This site asks a binder to deal with two kinds of chemistry at once: a helical surface that mixes leucines with small polar residues, and an adjoining loop where more leucines lie between an arginine and two aspartates. The target is a LuxR C-terminal-related transcriptional regulator from Actinomycetes, possibly just one domain of it, and the binder is a nanobody. None of these designs has been made or assayed, so every structure and binding effect is a prediction.

Target sequence: MLDALLSNIRKPPSALLDNLSAQDLQLWTLLATGMETGDIAHRMLVSERTAKRMVAALLHKLGVSNRIAAAALAGRYRLLDDVAEPGRIS

Starting nanobody: EVQLVESGGGLVQAGGSLRLSCAASGSDIIFSNSRWYRQAPGKQRELVASIDIIDRTKYVDSVKGRFTISRDNAENTLYLQMNSLKPEDTAVYYCWDRNFRSGGKDYWGQGTQVTVSS

Predicted starting complex, target first:
Amino acid sequence: MLDALLSNIRKPPSALLDNLSAQDLQLWTLLATGMETGDIAHRMLVSERTAKRMVAALLHKLGVSNRIAAAALAGRYRLLDDVAEPGRIS
Amino acid sequence: EVQLVESGGGLVQAGGSLRLSCAASGSDIIFSNSRWYRQAPGKQRELVASIDIIDRTKYVDSVKGRFTISRDNAENTLYLQMNSLKPEDTAVYYCWDRNFRSGGKDYWGQGTQVTVSS
């Protein structure tokens, strides 16, 4: 019984994605590429303090405690198309 | 729900240009990773180009420098600008979209034929 629940998560909950804004998805993608907060601030045209608050709010929405976990979660959603295997057709 | 409709295909001479459009409805492509694929007769469907949520692009080597993927979020439309066309570019071209607002589902268009004559 618990073994199935303890197996690797194969699909993140779809409800999580429904609560994200376009800015949230953009920020999450930037984090997953390994971009530092200063560069995120520059890309998104906000201050570094604002970028830090946006990152903290995003981590809370994603239910993760740090950027490494956020990046791992992005991988499970295949958010980073450049890390996906392009050309796969189902 | 989500529909993707390709247009802009046709017959063109080698060295010519075409711009393909993929009009999306039922979702906003601002929430999406998007791709163009193509399939020549007797071959497997292959990736041509992709554009992600942060507008990073990738291209298959055979089209680099000749094709440009782009999108217009206000028009909710994905584009493929195809320059310096070669007979080997002849294929049915498909748009593909993964919308992260609606559960990360994949959607396909029905395709548009591109034929490049020598």
């Amino acid at each position: 019984m618990l073994d199935a629940l303890l197996s690797n998560i194969r699909k993140p909950p779809s409800a999580l994605l429904d609560n994200l804004s376009a800015q949230d998805l953009q920020l999450w993608t930037l984090l997953a590429t390994g971009m530092e907060t200063g560069d995120i601030a520059h890309r998104m045209l906000v201050s570094e303090r604002t970028a830090k608050r946006m990152v903290a709010a995003l981590l809370h929405k994603l239910g993760v405690s740090n950027r490494i976990a956020a990046a791992a979660l992005a991988g499970r959603y295949r958010l980073l198309d450049d890390v996906a295997e392009p050309g796969r057709i189902s | 729900e989500v529909q993707l409709v390709e247009s802009g295909g046709g017959l063109v001479q080698a060295g010519g240009s075409l711009r393909l459009s993929c009009a999306a409805s039922g979702s906003d492509i601002i929430f999406s990773n998007s791709r163009w694929y193509r399939q020549a007769p007797g071959k497997q469907r292959e990736l041509v180009a992709s554009i992600d949520i942060i507008d990073r692009t990738k291209y298959v080597d055979s089209v680099k420098g000749r094709f440009t993927i782009s999108r217009d979020n206000a028009e909710n439309t994905l584009y493929l600008q195809m320059n310096s066309l070669k007979p080997e570019d002849t294929a049915v071209y498909y748009c593909w979209d993964r919308n992260f607002r609606s559960g990360g589902k994949d959607y396909w268009g029905q395709g548009t034929q591109v034929t490049v004559s020598s």

Numbering runs sequentially along each chain, not by an antibody scheme. Mutations are always in the binder, and each step is built on and compared with the current lead, initially the starting nanobody.

The first step is I to V at position 53 in CDR2, where the isoleucine rests against the target's L25 and Q26. The predicted effect is neutral, and the lead is unchanged. V53 touches target T29 instead, so a slightly smaller hydrophobe apparently finds an equivalent seat on the helix.

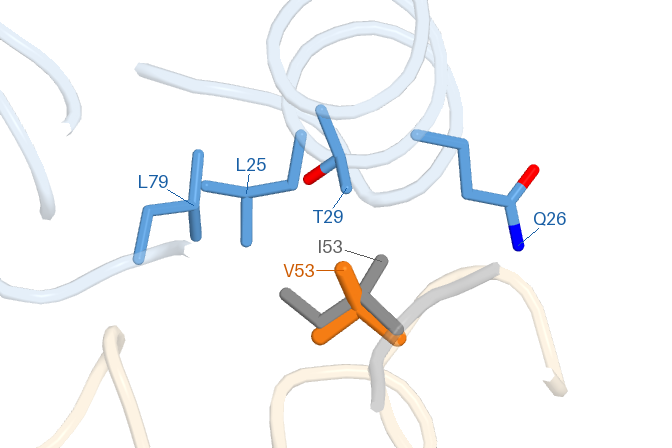
I to V at position 53 beside L25, Q26 and T29, with the old side chain gray, the new one orange and target residues blue. The close-ups each come from a single predicted structure, whose polar contacts are dashed; only those that persist from model to model count as bonds in the text.

The next step combines S to E at position 50 and R to K at position 56, both in CDR2, with R to L at position 98 in CDR3. The original residues only graze target D81, T33 and R78, respectively. The predicted effect is strongly negative, with no reliable binding arrangement. A glutamate near D81 could be repelled, though the three mutations cannot be separated here.

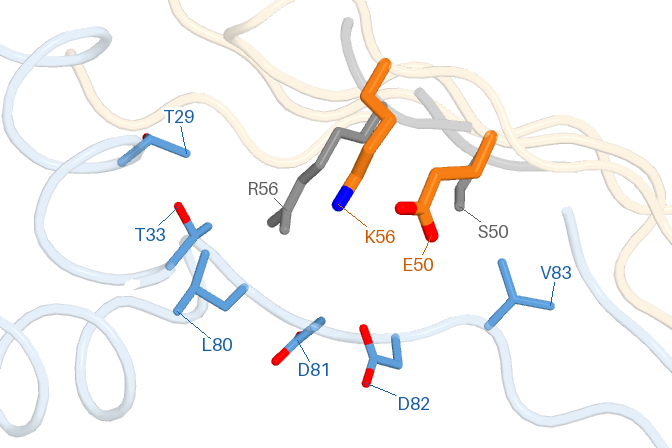
S to E at position 50 and R to K at position 56, with target T33 and D81.

Three mutations follow: S to N at position 34, I to V at position 54 and R to Y at position 101. S34 brushes target D81, I54 lies against Q26, T29 and L30, and R101 hydrogen-bonds to the backbone of D18. Together they have a large negative predicted effect, and the nanobody cannot be placed with confidence. Shortening I54 or losing that hydrogen bond might be responsible.

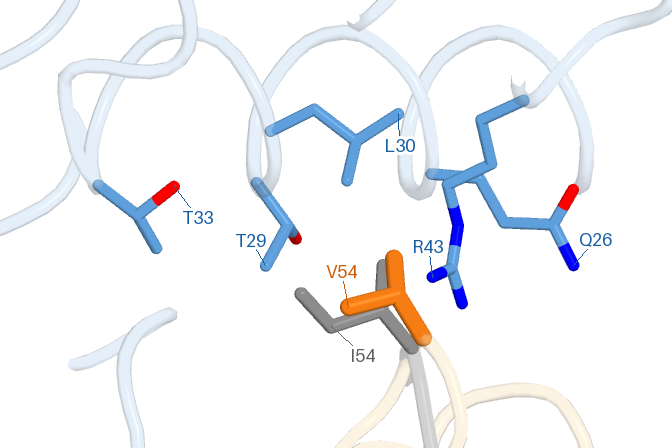
I to V at position 54, with target Q26, T29 and L30.

I to L at position 54 comes with G to L at position 103, a CDR3 glycine that skims target S14 and L17. The isoleucine again starts against Q26, T29 and L30. The predicted effect is sharply negative, leaving no trustworthy complex. Leucine branches differently from isoleucine and may fit this patch poorly, but the added bulk in CDR3 could also contribute.

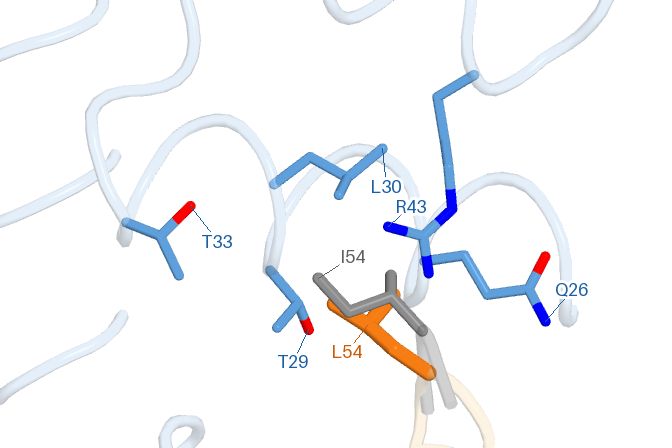
I to L at position 54, with target Q26, T29 and L30.

I to Y at position 54 is paired with R to M at position 101, altering the residues that meet the target's Q26, T29 and L30 patch and its D18 backbone. The binding mode becomes uncertain, and the predicted effect is heavily negative. The ring may crowd the helix, and methionine cannot reproduce arginine's hydrogen bonding. Neither cause is isolated.

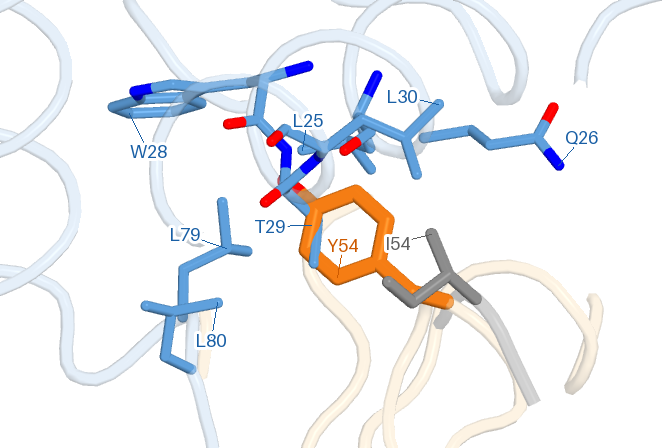
I to Y at position 54, overlaid on the lead's pose near target Q26, T29 and L30.

G to H at position 103 replaces, on its own, the glycine that skims target S14 and L17. No real change is predicted, so the lead stays. H103 settles against S14, suggesting that there is room for a side chain here but little reward for this one.

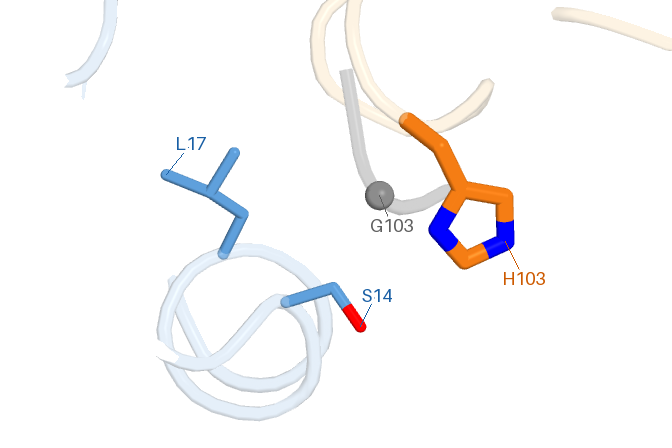
G to H at position 103, with target S14 and L17.

F to K at position 31 in CDR1 accompanies R to Y at position 56. The phenylalanine covers target S21, A22 and L25, while the arginine just reaches T33. The predicted effect is strongly negative, and no dependable docking emerges. Putting a charge where a ring covered a largely nonpolar patch is a plausible cause, although the tyrosine may share the blame.

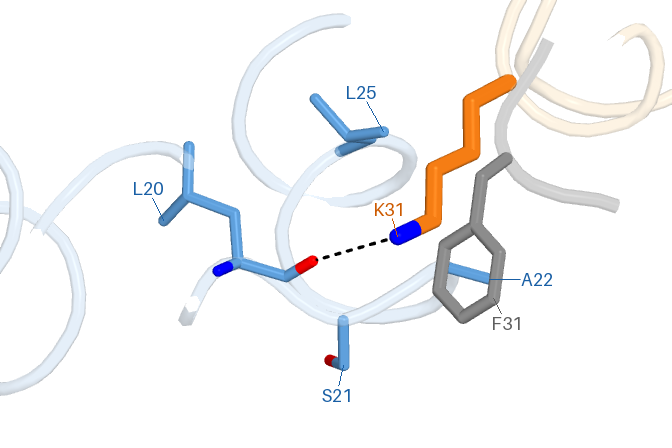
F to K at position 31, with target S21, A22 and L25.

I to D at position 53 changes the side chain lying on target L25 and Q26. This mutation alone has a large negative predicted effect, with no credible complex. Since valine is tolerated, the likely problem is the carboxylate, which would shed water beside a leucine that offers nothing in return.

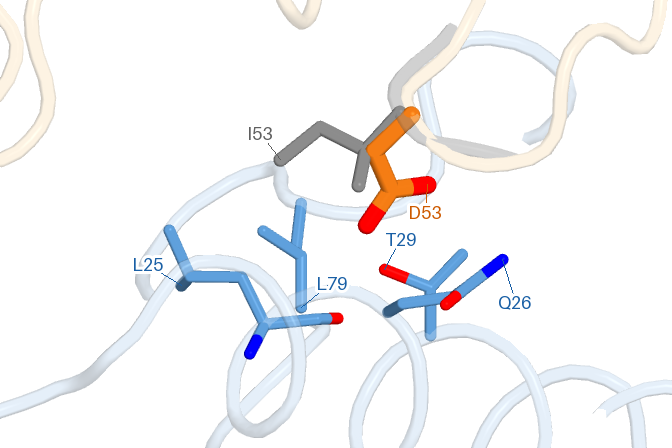
I to D at position 53, overlaid on the lead's pose near target L25 and Q26.

The next step makes F to M at position 31, N to V at position 33 and F to L at position 100. F31 covers target S21, A22 and L25; N33 touches D81 and hydrogen-bonds to the L79 backbone; F100 spans L25, R78 and L79. The predicted effect is negative. The nanobody shifts: M31 keeps A22 and L25, V33 only D81, L100 only L79, and binder I30 leaves A22. New links from binder S50 to D81 and R98 to D82 do not compensate, perhaps because the two rings covered more surface.

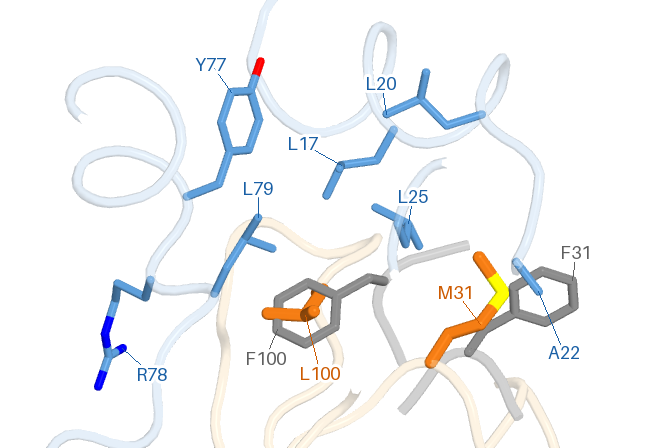
F to L at position 100 and F to M at position 31, with target A22, L25, R78 and L79.

F to Y at position 31 adds a hydroxyl to the ring over target S21, A22 and L25. The predicted effect is positive, and this becomes the current lead. Y31 touches the same residues, so the contacts do not explain the gain.

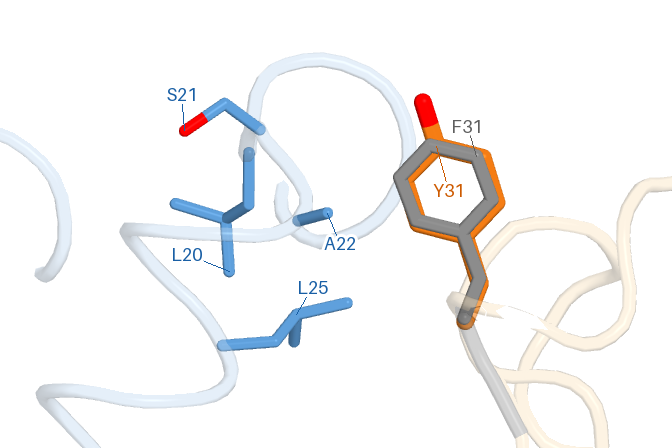
F to Y at position 31, with target S21, A22 and L25.

I to W at position 53 replaces a side chain that, in this lead, leans on target L25. A strongly negative effect is predicted, with no convincing placement of the binder. Tryptophan is probably too large, so this position seems to limit size as well as charge.

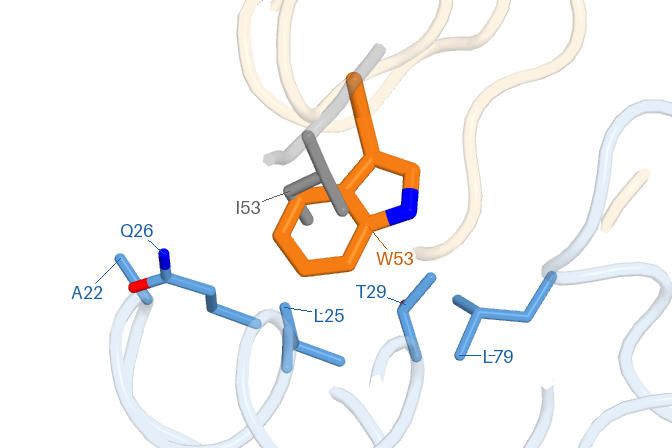
I to W at position 53, with target L25, Q26 and T29.

R to K at position 56 now appears alone, at an arginine in glancing contact with target T33 and L80. The predicted effect is negligible, and the arginine stays. K56 makes no lasting contact. This tolerance suggests that the earlier loss involving K56 came from position 50 or 98.

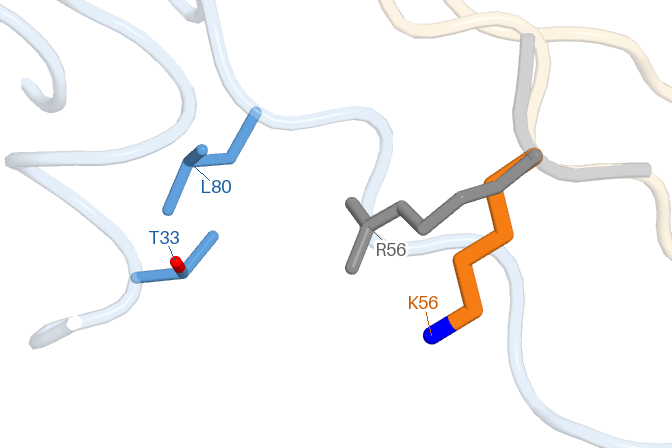
R to K at position 56, with target T33 and L80.

In CDR3, G to V at position 104 joins D to E at position 106. The glycine grazes target L17, and the aspartate has no stable partner. The pair has a positive predicted effect and is carried forward. V104 lies against target Y77, E106 just reaches R78, and binder R98 gains a hydrogen bond to the Y77 backbone. Added nonpolar contact and a longer acid near an arginine could both help.

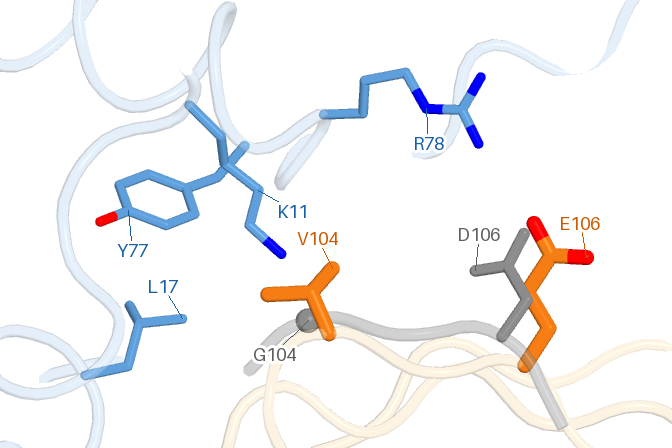
G to V at position 104 and D to E at position 106, with target L17, Y77 and R78.

N to R at position 33 is combined with R to Q at position 98. N33 bonds to the target's L79 backbone and touches D81; R98 lies along R78, despite their like charges, and bonds to the Y77 and R78 backbone. The predicted effect is negative by a wide margin. R33 bonds to the L80 backbone instead, Q98 loses hold of the target, binder I53 trades Q26 for T29, and binder S102 gains a backbone bond to D18. R98's hydrogen bonds may be worth more than its repulsion costs.

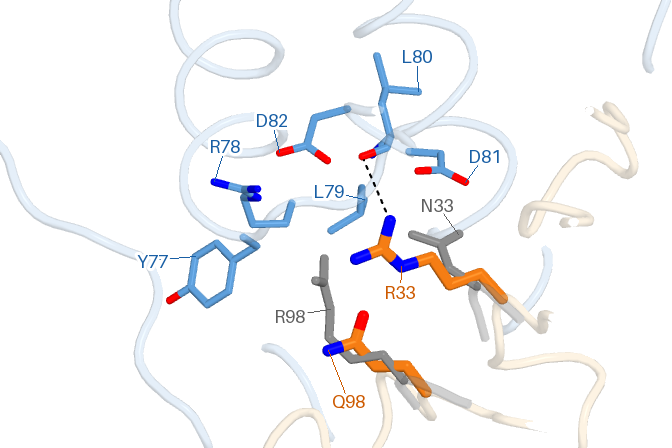
N to R at position 33 and R to Q at position 98, with target Y77 through D81.

G to D at position 103 alters a glycine that now has no persistent target contact. The predicted effect is negative. D103 has no partner either, so contacts offer no explanation. Given that histidine was tolerated in an earlier lead, something specific to aspartate may matter.

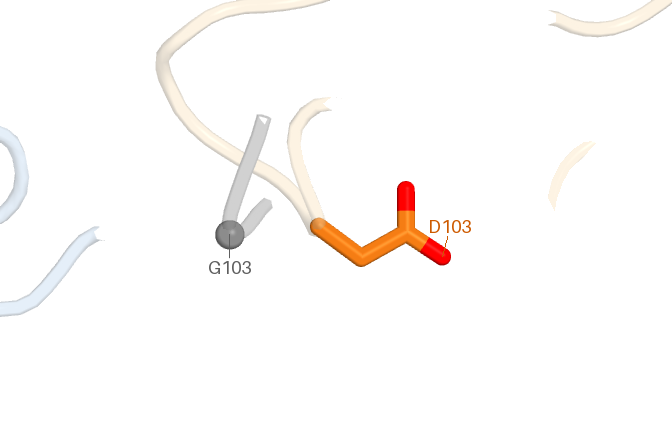
G to D at position 103, with no target residue close enough to draw.

N to T at position 33 and R to G at position 98 replace the residues bonded to the target backbone at L79 and at Y77 and R78. Their predicted effect is severely negative, with no well-defined complex. Every replacement of R98 so far accompanies a large loss, which suggests an anchoring role, though it is never changed alone.

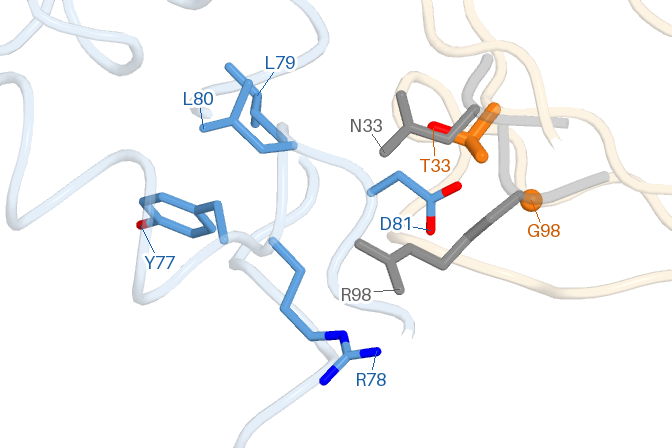
N to T at position 33 and R to G at position 98, with target Y77, R78, L79 and D81.

N to I at position 33 comes with S to G at position 102. N33 holds the target's L79 backbone and touches D81, while S102 has no regular contact. The predicted effect is positive, giving a new lead. I33 keeps the D81 contact without the hydrogen bond, and the G102 backbone bonds to target D18. Binder S50 now bonds to D81 and I53 reaches L79, while R98 releases Y77. The asparagine's bond appears dispensable in this setting, but neither mutation can claim the gain alone.

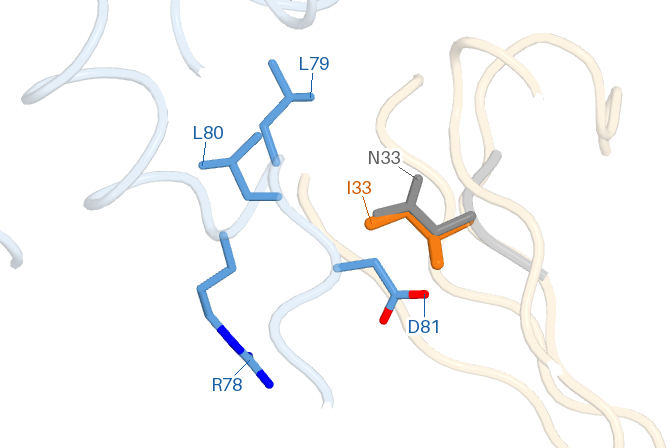
N to I at position 33, with target L79 and D81.

I to A at position 30, S to L at position 34 and I to L at position 53 arrive together. I30 rests on target A22, S34 makes no consistent contact, and I53 meets L25, Q26 and L79. A positive effect is predicted, and all three are kept. A30 only brushes A22, L34 stays clear of the target, L53 retains L25 and L79, and binder Y31 regains a lapsed contact with S21. The loops may seat better, but the contacts give no clear cause.

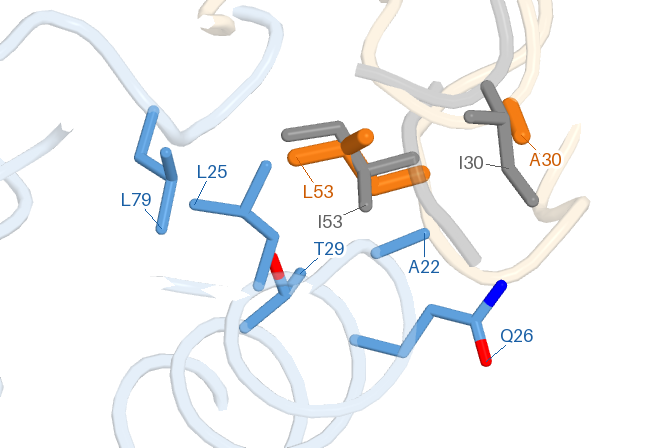
I to L at position 53 and I to A at position 30, with target A22, L25 and L79.

Another step makes R to N at position 35, G to L at position 102 and E to Q at position 106. R35 forms a salt bridge with target D81 and touches V83, G102 skims S14, L17 and D18, and E106 now forms a salt bridge with R78. The predicted effect is negative. The binder shifts, N35 and Q106 bond to the backbone of target D82 and E85, and L102 finds no partner. Binder I33 moves from D81 to D82 and Y37 picks up A84, while S50 loses D81 and L47 loses V83. Giving up both salt bridges is a likely reason.

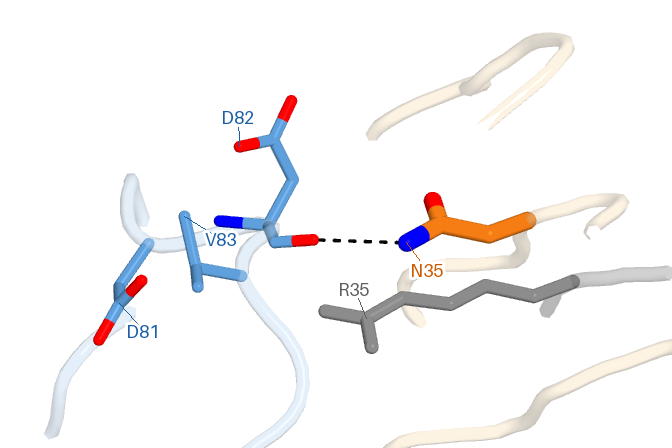
R to N at position 35, with target D81, D82 and V83.

The best design is the lead that adds A30, L34 and L53 to the earlier Y31, I33, G102, V104 and E106. It is predicted to bind far better than the starting nanobody, through a confidently modelled interface.

Final sequence: EVQLVESGGGLVQAGGSLRLSCAASGSDIAYSILRWYRQAPGKQRELVASIDLIDRTKYVDSVKGRFTISRDNAENTLYLQMNSLKPEDTAVYYCWDRNFRGGVKEYWGQGTQVTVSS

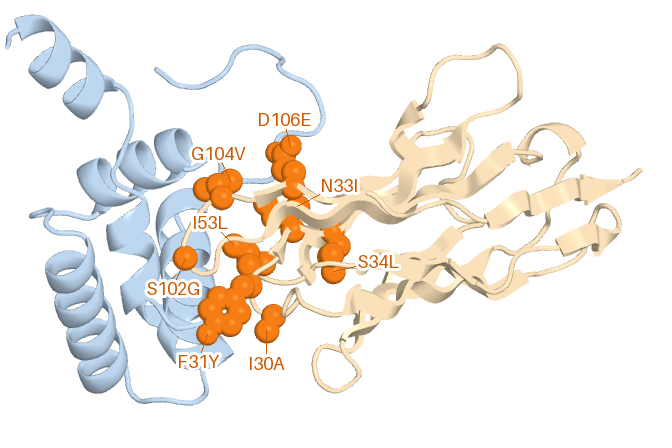
The final complex, with the target pale blue, the binder pale orange and side chains that differ from the start as orange spheres.

On this target, the predictions favor nonpolar cover around L25, with charge pairing along the neighboring loop. At binder position 31 they favor an aromatic ring, tyrosine over phenylalanine, across target S21, A22 and L25. Position 53 suits a medium aliphatic side chain, with aspartate and tryptophan both to be avoided. F100 bridges target L25, R78 and L79, and I54 covers Q26, T29 and L30 while its backbone bonds to R43. Both look worth keeping, although they were only replaced alongside other mutations.

Along the loop, the favored arrangement surrounds target D81 with a salt bridge from R35, a hydrogen bond from S50 and contact from I33, while framework L47 rests on V83. Target R78 takes a backbone hydrogen bond from R98 and a salt bridge from E106. Binder positions 56 and 103 tolerate some change, though aspartate at 103 is disfavored. The predictions also discourage combinations that put a charge at position 31, remove R98 or neutralize the two salt bridges.